Mutations in a nanobody modelled against a Salinibacter ruber nucleoside-diphosphate-sugar epimerase

Target sequence: MRCSGELLAHTRFHYIYDITTHCLGFFTVYGPRQRPDLAIHKFARQLLTDQPITMYGDGTSSRDYTYVADIVDGIVLSLRRAKGLDDPEYEIINLGGSETTQLKDLISGIAEAMDIAPEIEQLPTQPGDVKRTYADISKARELLGYEPDTPIDEGLKKFADWVTAYYADRPVLEV

Starting nanobody (the binder), numbered sequentially along the chain: QVQLQESGGGLVQAGGSLRLSCAASGNTRGTKYMGWYRQAPGKEREFVAAIAWLGRTNYADSVKGRFTISRDNAKNTVYLQMNSLKPEDTAVYYCASGVQSYWGQGTQVTVSS

Predicted structure:
């Protein structure tokens, strides 16, 4: 997703300074402290304020939604590998989840986790929307021993616990 | 717009119990997430408990294990069962909907030692 500028900067770092450099690629990360304008947090705010969830398209687009704890595990594994190497290396490593999730299933999943029945407002597909994004994490598994182990339904339950506590004593921003 | 009416407050000795009710009427849009807040004299209002339409609950740490929130969706009413009451629980208790979007008038709970 964020490749070209970051890649060029990290490549210069490795070859000029002879330092192990892991350029970590994230897809859609969710969990505690996720930005309020990002999809899962936005849907949660709409549910808490009893507003329709805006769904662009027919809900069949799929994305890799990765729970934040799995990303943190991958980052720690990356640091441990870099610290243990005799020779510096440059690697581009994707940290994603174990599966992709359709938008409609994501919406029903967060709504179920929060026990609030959603109202859906379907809108036309936005320009530039992709049907599916996919993270190939085979390099992360091979080099780091990375094994994401938070299924989407478990991650959404943890997010629901966080988001309801977060808004217990602060206002919910409308979208 | 929704109207919220609290009831069930009163004076109770420490260790006692009370059950608060919050009846929602009028436009019931925004009642899918309901909660209780309390305000003691000279203090800021604080969260007590909340319940989603399908029954998921959330509690402040200070009341976990002592208070139970529940709802009857047919009556559009939310309840707060307060057990093992302490003098520190003395406050005006407010019902809220839509995560602090609408408020009731409050009901006084006084816990004597």
């Amino acid at each position: 997703m964020r490749c070209s500028g970051e890649l060029l900067a990290h490549t210069r770092f490795h070859y000029i300074y002879d330092i192990t450099t892991h350029c970590l690629g994230f897809f859609t990360v969710y969990g505690p402290r996720q930005r309020p304008d990002l999809a899962i947090h936005k849907f949660a705010r709409q549910l808490l304020t009893d507003q329709p969830i805006t769904m662009y398209g027919d809900g069949t687009s799929s994305r890799d939604y990765t729970y934040v704890a799995d990303i943190v595990d991958g980052i720690v594994l990356s640091l441990r590998r870099a610290k243990g190497l005799d020779d510096p290396e440059y690697e581009i490593i994707n940290l994603g989840g174990s599966e992709t999730t359709q938008l409609k299933d994501l919406i029903s999943g967060i709504a179920e986790a929060m026990d609030i029945a959603p109202e859906i407002e379907q809108l036309p597909t936005q320009p530039g929307d992709v049907k599916r994004t996919y993270a190939d994490i085979s390099k992360a598994r091979e080099l780091l021993g990375y094994e994401p182990d938070t299924p989407i339904d478990e991650g959404l339950k943890k997010f629901a616990d966080w988001v309801t506590a977060y808004y217990a004593d602060r206002p919910v921003l409308e979208v | 717009q929704v109207q919220l009416q609290e009831s069930g407050g009163g004076l109770v000795q420490a260790g006692g119990s009370l059950r608060l009710s919050c009846a929602a009427s009028g436009n019931t849009r925004g009642t899918k997430y309901m909660g209780w807040y309390r305000q003691a004299p000279g203090k800021e209002r604080e969260f007590v408990a909340a319940i989603a339409w399908l029954g998921r609950t959330n509690y402040a740490d200070s009341v976990k294990g002592r208070f139970t929130i529940s709802r009857d969706n047919a009556k559009n009413t939310v309840y707060l069962q307060m057990n093992s009451l302490k003098p520190e629980d003395t406050a005006v208790y407010y019902c809220a909907s839509g995560v602090q979007s609408y408020w009731g008038q409050g009901t006084q709970v006084t816990v004597s030692s």

All structures and binding changes described here were predicted by computation, not observed experimentally.

(1) Y33K+R56K, in CDR1 and CDR2 of the binder, reduced predicted binding relative to the parent sequence, initially the starting nanobody. An aromatic ring gave way to a flexible cation, and arginine to lysine. Neither sequence had a reliable pose, so contacts could not explain the decline.

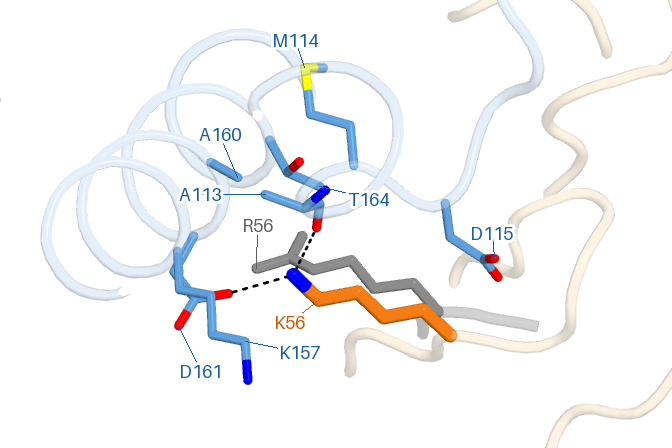
R56K near target Asp115 and Asp161, with the old side chain gray, the new one orange and target residues blue. In every panel, a dashed line is a polar contact in that particular model; a bond that most other predictions lack is treated as absent in the text.

(2) The G30Y+N58T mutant lost predicted affinity. It placed a bulky ring at a flexible CDR1 glycine and a branched side chain in CDR2. Its placement on the target remained uncertain, and the parent sequence was kept.

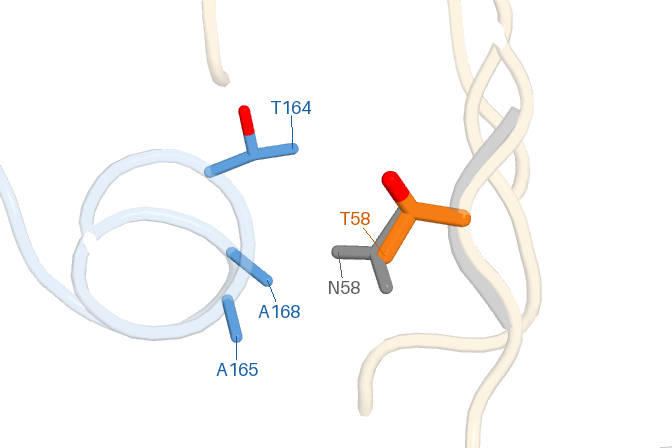
N58T with target Thr164, Ala165 and Ala168.

(3) Following W53A+R56Y, the complex showed impaired binding in the model. CDR2 lost a large indole and exchanged a positive charge for a phenol, but no dependable pose linked either change to the result.

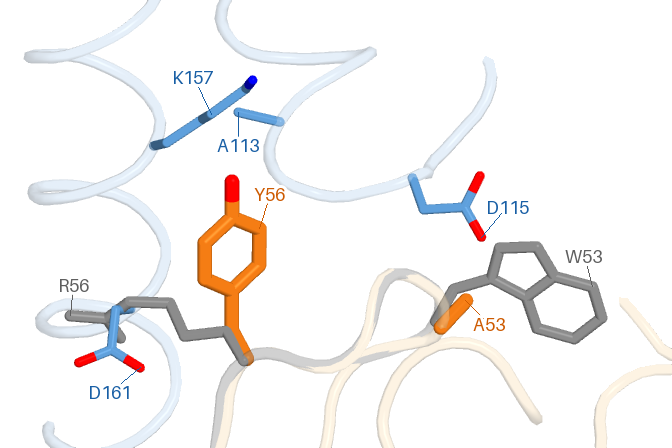
W53A+R56Y near target Asp115 and Asp161, with the old binder overlaid on the new pose.

(4) L54K+N58F was evaluated for its effect on binding, and the prediction was unfavorable. Adding a charge and an aromatic ring to CDR2 left the binding mode unresolved.

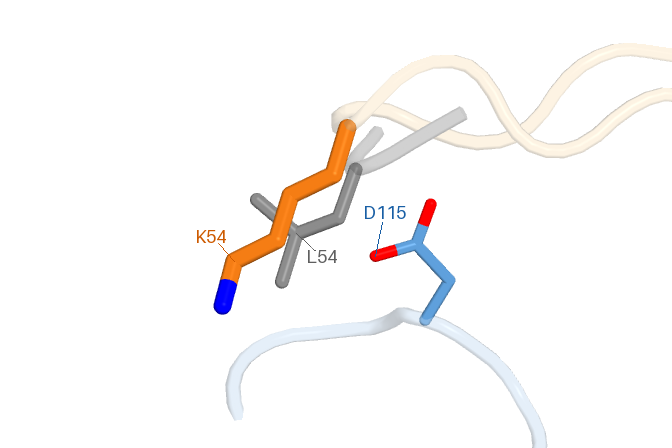
L54K with target Asp115.

(5) Predicted engagement of the target by the W53K+L54H mutant waned. Two neighboring hydrophobic CDR2 residues became polar, again without a credible pose, and the starting nanobody remained the parent sequence.

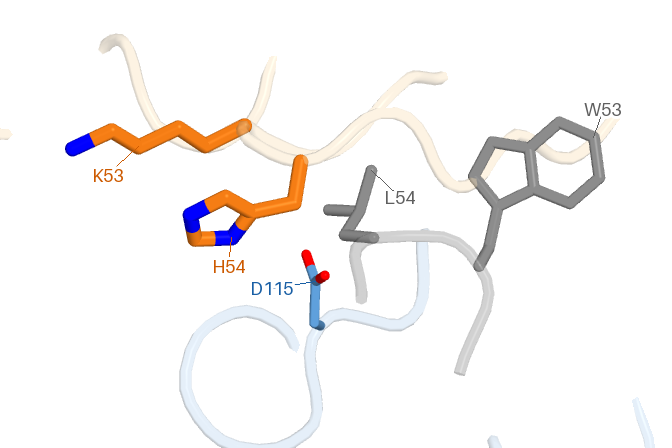
W53K+L54H with target Asp115.

(6) With the parent sequence as the baseline, L54G+S101R greatly raised predicted affinity, and both mutations were carried forward. A well-defined pose appeared. Binder Gly54 in CDR2 formed a backbone-to-backbone hydrogen bond with Asp115 in a target loop, while binder Arg101 in CDR3 lay against the target's helical Thr49. Glycine may have let CDR2 approach more closely than leucine, lysine or histidine had, although its effect was not separated from that of the arginine.

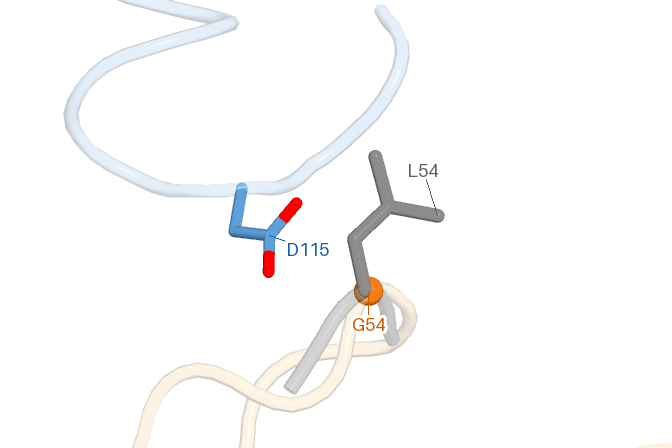
L54G with target Asp115.

(7) G30Y+Q100G sent predicted binding sharply down against the new parent sequence. The backbone of binder Gly30 had hydrogen-bonded to target Asp50, and binder Gln100 in CDR3 to the backbone of target Ala168. The mutant had no reliable pose. Crowding in CDR1 or removal of the glutamine amide could have been responsible.

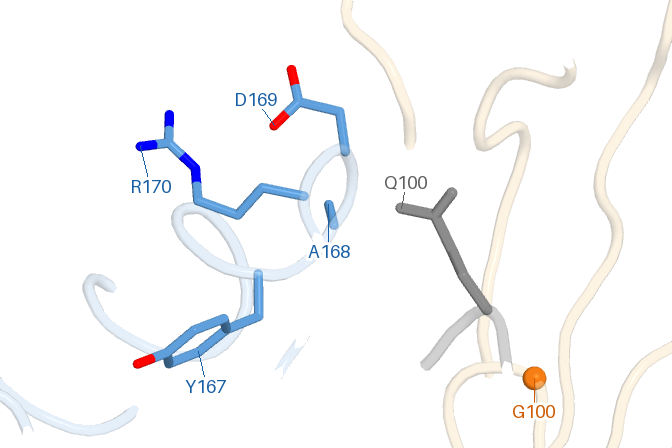
Q100G with target Tyr167, Ala168, Asp169 and Arg170.

(8) The G55E+R56S mutant lost much of its predicted affinity. Binder Arg56 had formed a salt bridge with target Asp161, hydrogen-bonded to the target's Ala113 backbone and Asp115, and rested against target Met114, Asp115 and Ala160. The shorter serine retained contact with Asp115 alone. Binder Glu55 only grazed that aspartate, to which the Gly55 backbone had bonded, and binder Phe47 lost its backbone hydrogen bond to target Asp169. Removing a cation and adding an anion probably suited this acidic patch poorly.

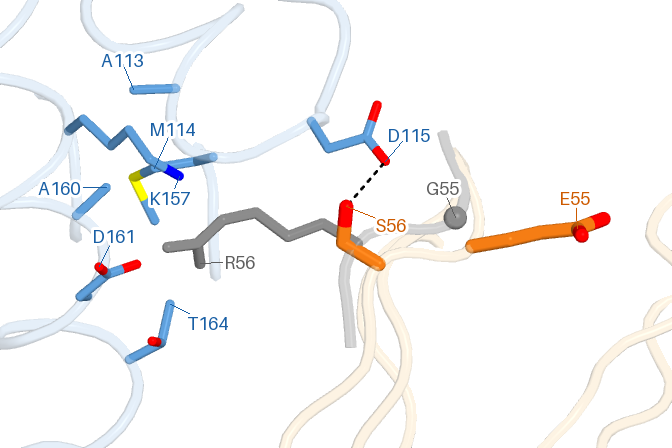
G55E+R56S with target Ala113, Met114, Asp115, Ala160 and Asp161.

(9) Following A52E+V99T, the modelled complex showed severely impaired binding and no longer had a dependable pose. Binder Ala52 in CDR2 had sat against target Asp115 and Ile116, where a larger, negative glutamate would plausibly be crowded and repelled. Binder Val99 in CDR3 had contacted target Leu48, Tyr167 and Val172. Threonine brought a hydroxyl to that site, but its share of the loss was unknown.

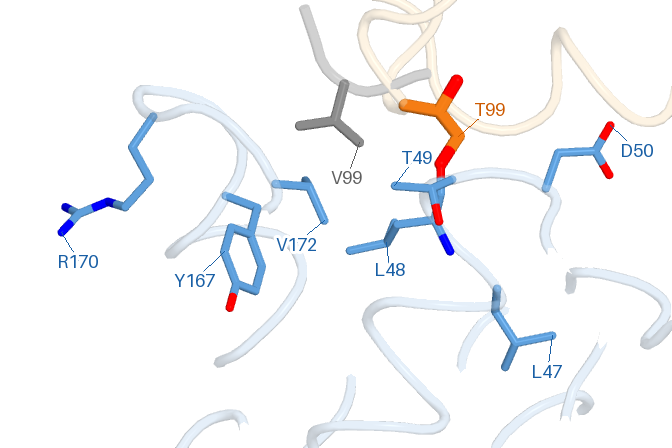
V99T with target Leu48, Tyr167 and Val172.

(10) G55D+G98S was evaluated next, and the predicted effect on binding was strongly unfavorable. In the parent sequence, the binder's Gly55 backbone bonded to target Asp115, and its CDR3 Gly98 only brushed target Leu48 and Thr49. The mutant could not be placed with confidence. As in mutant 8, an acid at binder position 55 may have been repelled by Asp115.

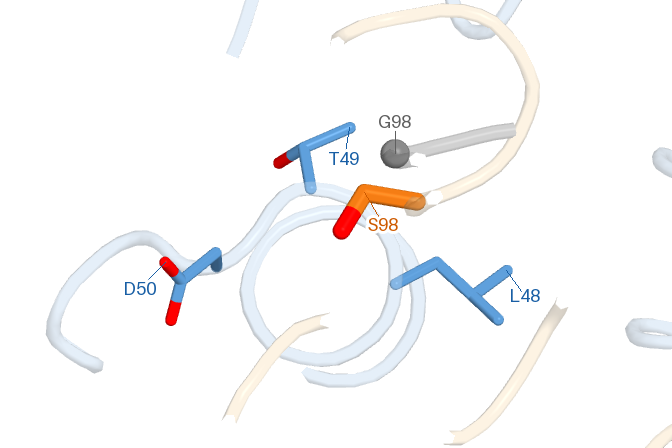
G98S with target Leu48, Thr49 and Asp50.

(11) Predicted engagement by the Y33L+G98L mutant waned markedly, and the pose shifted. Binder Tyr33 had rested on target Leu48 and Ile116, whereas Leu33 met target Tyr167 and binder Leu98 met target Ala168. Binder Asn58 and Val99 gained contacts with target Ala165 and Thr49, respectively. However, binder Lys32 lost its hydrogen bond to the target's Ala117 backbone, and framework residues Tyr37 and Phe47 lost contacts with target Ala168 and Asp169. The two leucines apparently did not fit the earlier arrangement.

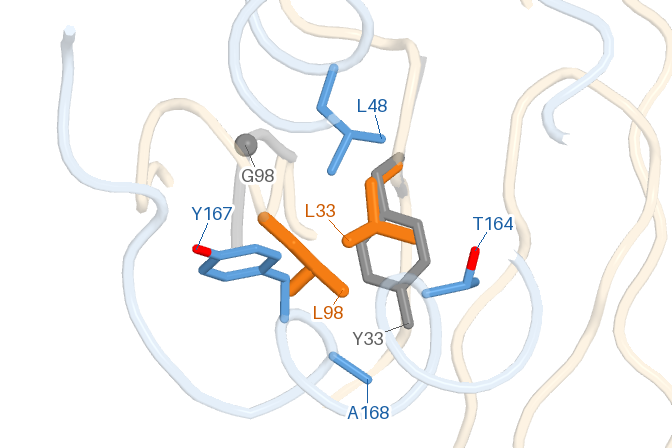
Y33L+G98L with target Leu48, Thr164, Tyr167 and Ala168, the old binder overlaid on the new pose.

(12) Relative to the parent sequence, T31H+G98S raised predicted affinity, and both mutations were retained. Binder Ser98 lay against target Thr49 and hydrogen-bonded to target Asp50, a bond that glycine had not made. Binder His31, like the threonine before it, made only marginal contact with Asp50.

Nearby contacts were rearranged. Binder Asn27 gained a hydrogen bond to Asp50, and binder Arg29 settled against Asp50 and target Pro52. The binder's Gly30 bond and Lys32 packing with Asp50 were lost, as was its Arg101 contact with Thr49. Serine offered the more direct explanation, though a histidine contribution was not excluded. The result also pointed to G55D as the likelier liability in mutant 10.

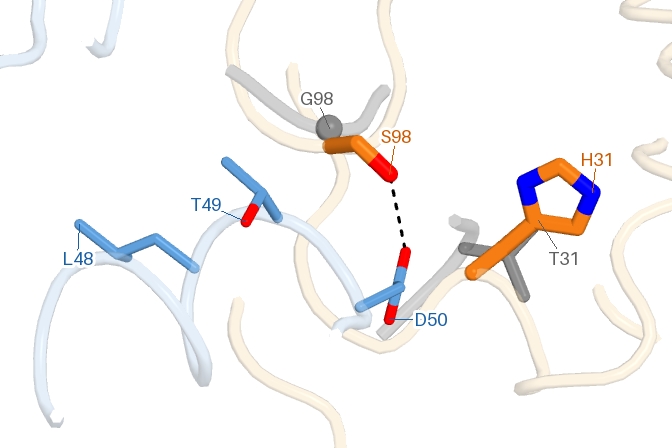
T31H+G98S with target Leu48, Thr49 and Asp50.

(13) Y33W+S97G drove predicted binding far below that of the updated parent sequence. Binder Trp33 kept the tyrosine's contact with target Leu48 but met target Thr164 instead of Ile116. Binder Ser97 in CDR3 had grazed target Asp50, and glycine made no persistent contact. Binder Asn27 and Lys32 lost hydrogen bonds to Asp50, and binder Arg29 left target Pro52. The larger ring or a looser CDR3 may have displaced CDR1.

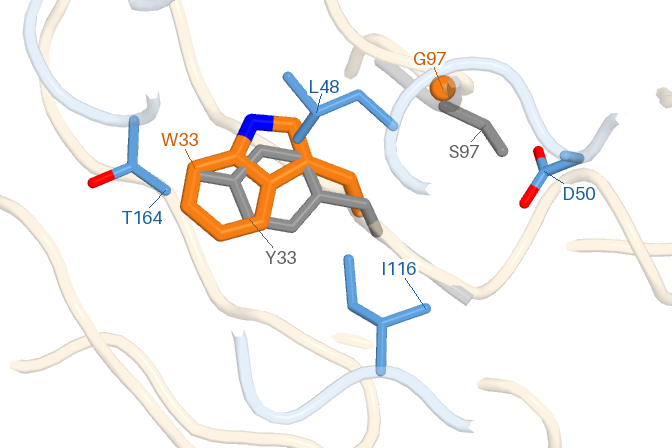
Y33W+S97G with target Leu48, Asp50, Ile116 and Thr164.

(14) The N58R+S98D mutant suffered a large loss of predicted affinity. Binder Asp98 still touched target Thr49 but lacked the serine's hydrogen bond to target Asp50, consistent with repulsion between carboxylates. Binder Arg29 lost contact with target Asp50 and Pro52, and the binder's Lys32 backbone lost its bond to Asp50. Binder Arg58 lay more fully against target Thr164 and Ala165 than asparagine had, and binder Tyr33 reached Thr164, but these additions evidently did not compensate.

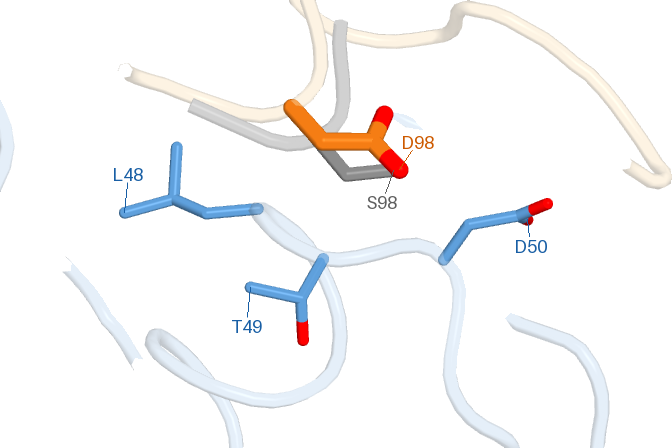
S98D with target Leu48, Thr49 and Asp50.

(15) Following R56Y+R101S, the complex showed greatly impaired predicted binding, and its pose became uncertain. Both binder arginines had formed salt bridges, Arg56 with target Asp161 and Arg101 with target Glu174. Arg56 had also hydrogen-bonded to target Ala113, Asp115 and Thr164. Neutral tyrosine was unlikely to reproduce that network, although the two losses could not be separated.

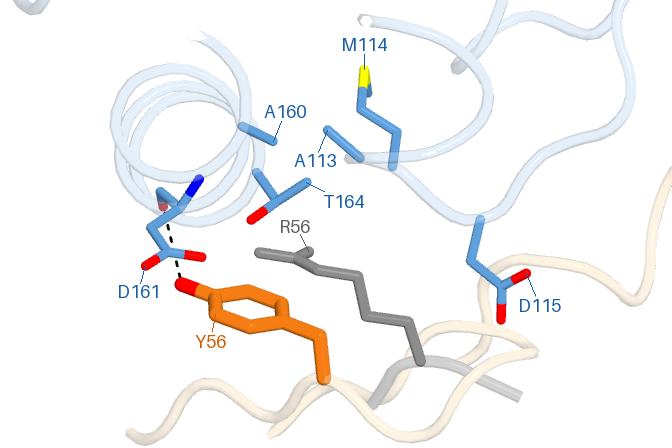
R56Y with target Ala113, Asp115, Asp161 and Thr164.

(16) V99N+R101I was evaluated against the same parent sequence, and the prediction was favorable, so both mutations were kept. Binder Asn99 preserved the valine's packing against target Leu48 and gave up that against target Val172. It added a backbone-to-backbone hydrogen bond with Leu48 and a hydrogen bond to the target's Tyr167 backbone. Binder Ile101 rested on target Thr49 in place of the arginine's salt bridge to target Glu174. Binder Gln100 also gained a bond to the Tyr167 backbone, and binder Ser98 packed against target Asp50.

The asparagine amide may have reached a backbone partner that valine could not bond to and that the shorter threonine might have missed. Neither mutation was tested alone, but the Glu174 salt bridge was dispensable in this combination, which suggested that losing Arg56 mattered more in mutant 15.

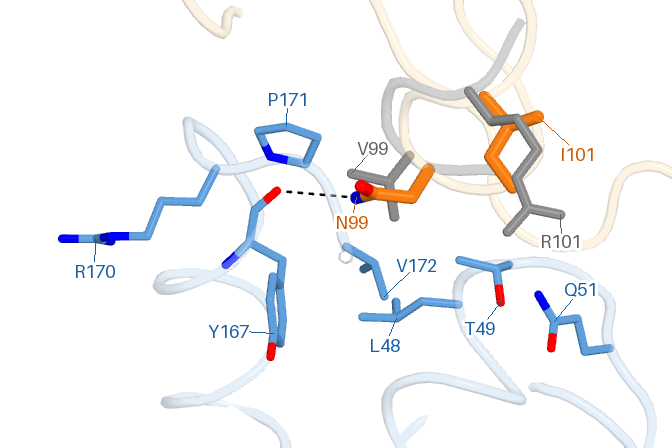
V99N+R101I with target Leu48, Thr49, Tyr167 and Val172.

(17) Predicted engagement by the G54D+S98T mutant waned steeply, and no reliable pose remained. Binder Gly54 had bonded through its backbone to target Asp115, while binder Ser98 had contacted target Thr49 and hydrogen-bonded to target Asp50. Aspartate may have brought unwelcome bulk and charge beside Asp115, and threonine's extra methyl may have crowded the serine site. Both mutations were discarded.

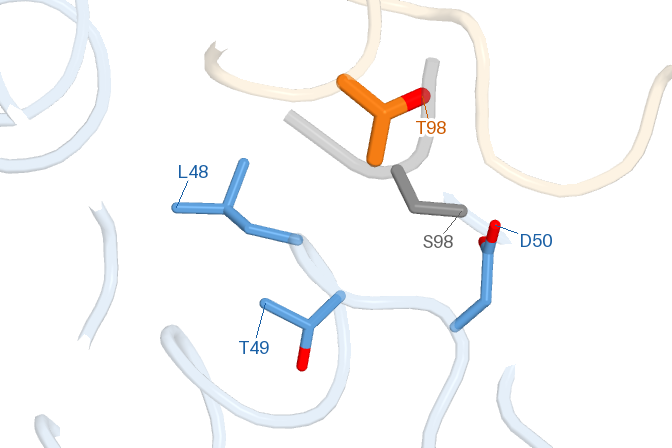
S98T with target Leu48, Thr49 and Asp50.

Mutant 16 was the best design overall. It carried T31H+L54G+G98S+V99N+S101I relative to the starting nanobody, with a confidently modelled interface and far stronger predicted binding.

Final sequence: QVQLQESGGGLVQAGGSLRLSCAASGNTRGHKYMGWYRQAPGKEREFVAAIAWGGRTNYADSVKGRFTISRDNAKNTVYLQMNSLKPEDTAVYYCASSNQIYWGQGTQVTVSS

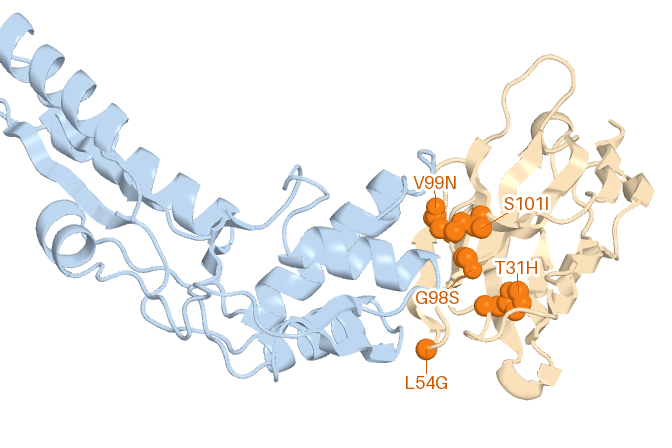
The final complex, with the target pale blue, the binder pale orange and side chains that differ from the start shown as orange spheres.

The predictions favored a binder that engaged three regions of the target, though paired mutations made each preference an inference. Around target Asp115, they favored small CDR2 residues (Ala52, Gly54 and Gly55), with the glycines bonding through their backbones. Beside them, the long, positive binder Arg56 reached target Asp161 and Thr164.

Around target Leu48 to Asp50, they favored neutral hydrogen-bonding side chains (binder Asn27 and the compact Ser98), together with packing by binder Arg29 and Ile101. Binder Tyr33 spanned target Leu48 and Ile116, while binder Arg29 formed a salt bridge with target Glu119 and binder Lys32 bonded to the target's Ala117 backbone. Along target Tyr167 to Arg170, the amide-bearing binder residues Asn99 and Gln100 bonded to the backbone, supported by framework Tyr37 and Phe47.

The predictions argued against acids at binder positions 52, 54, 55 and 98, all close to target aspartates. They also disfavored the tested replacements of binder Gly30, Tyr33, Arg56 and Gln100, and side chains larger than serine at binder position 98.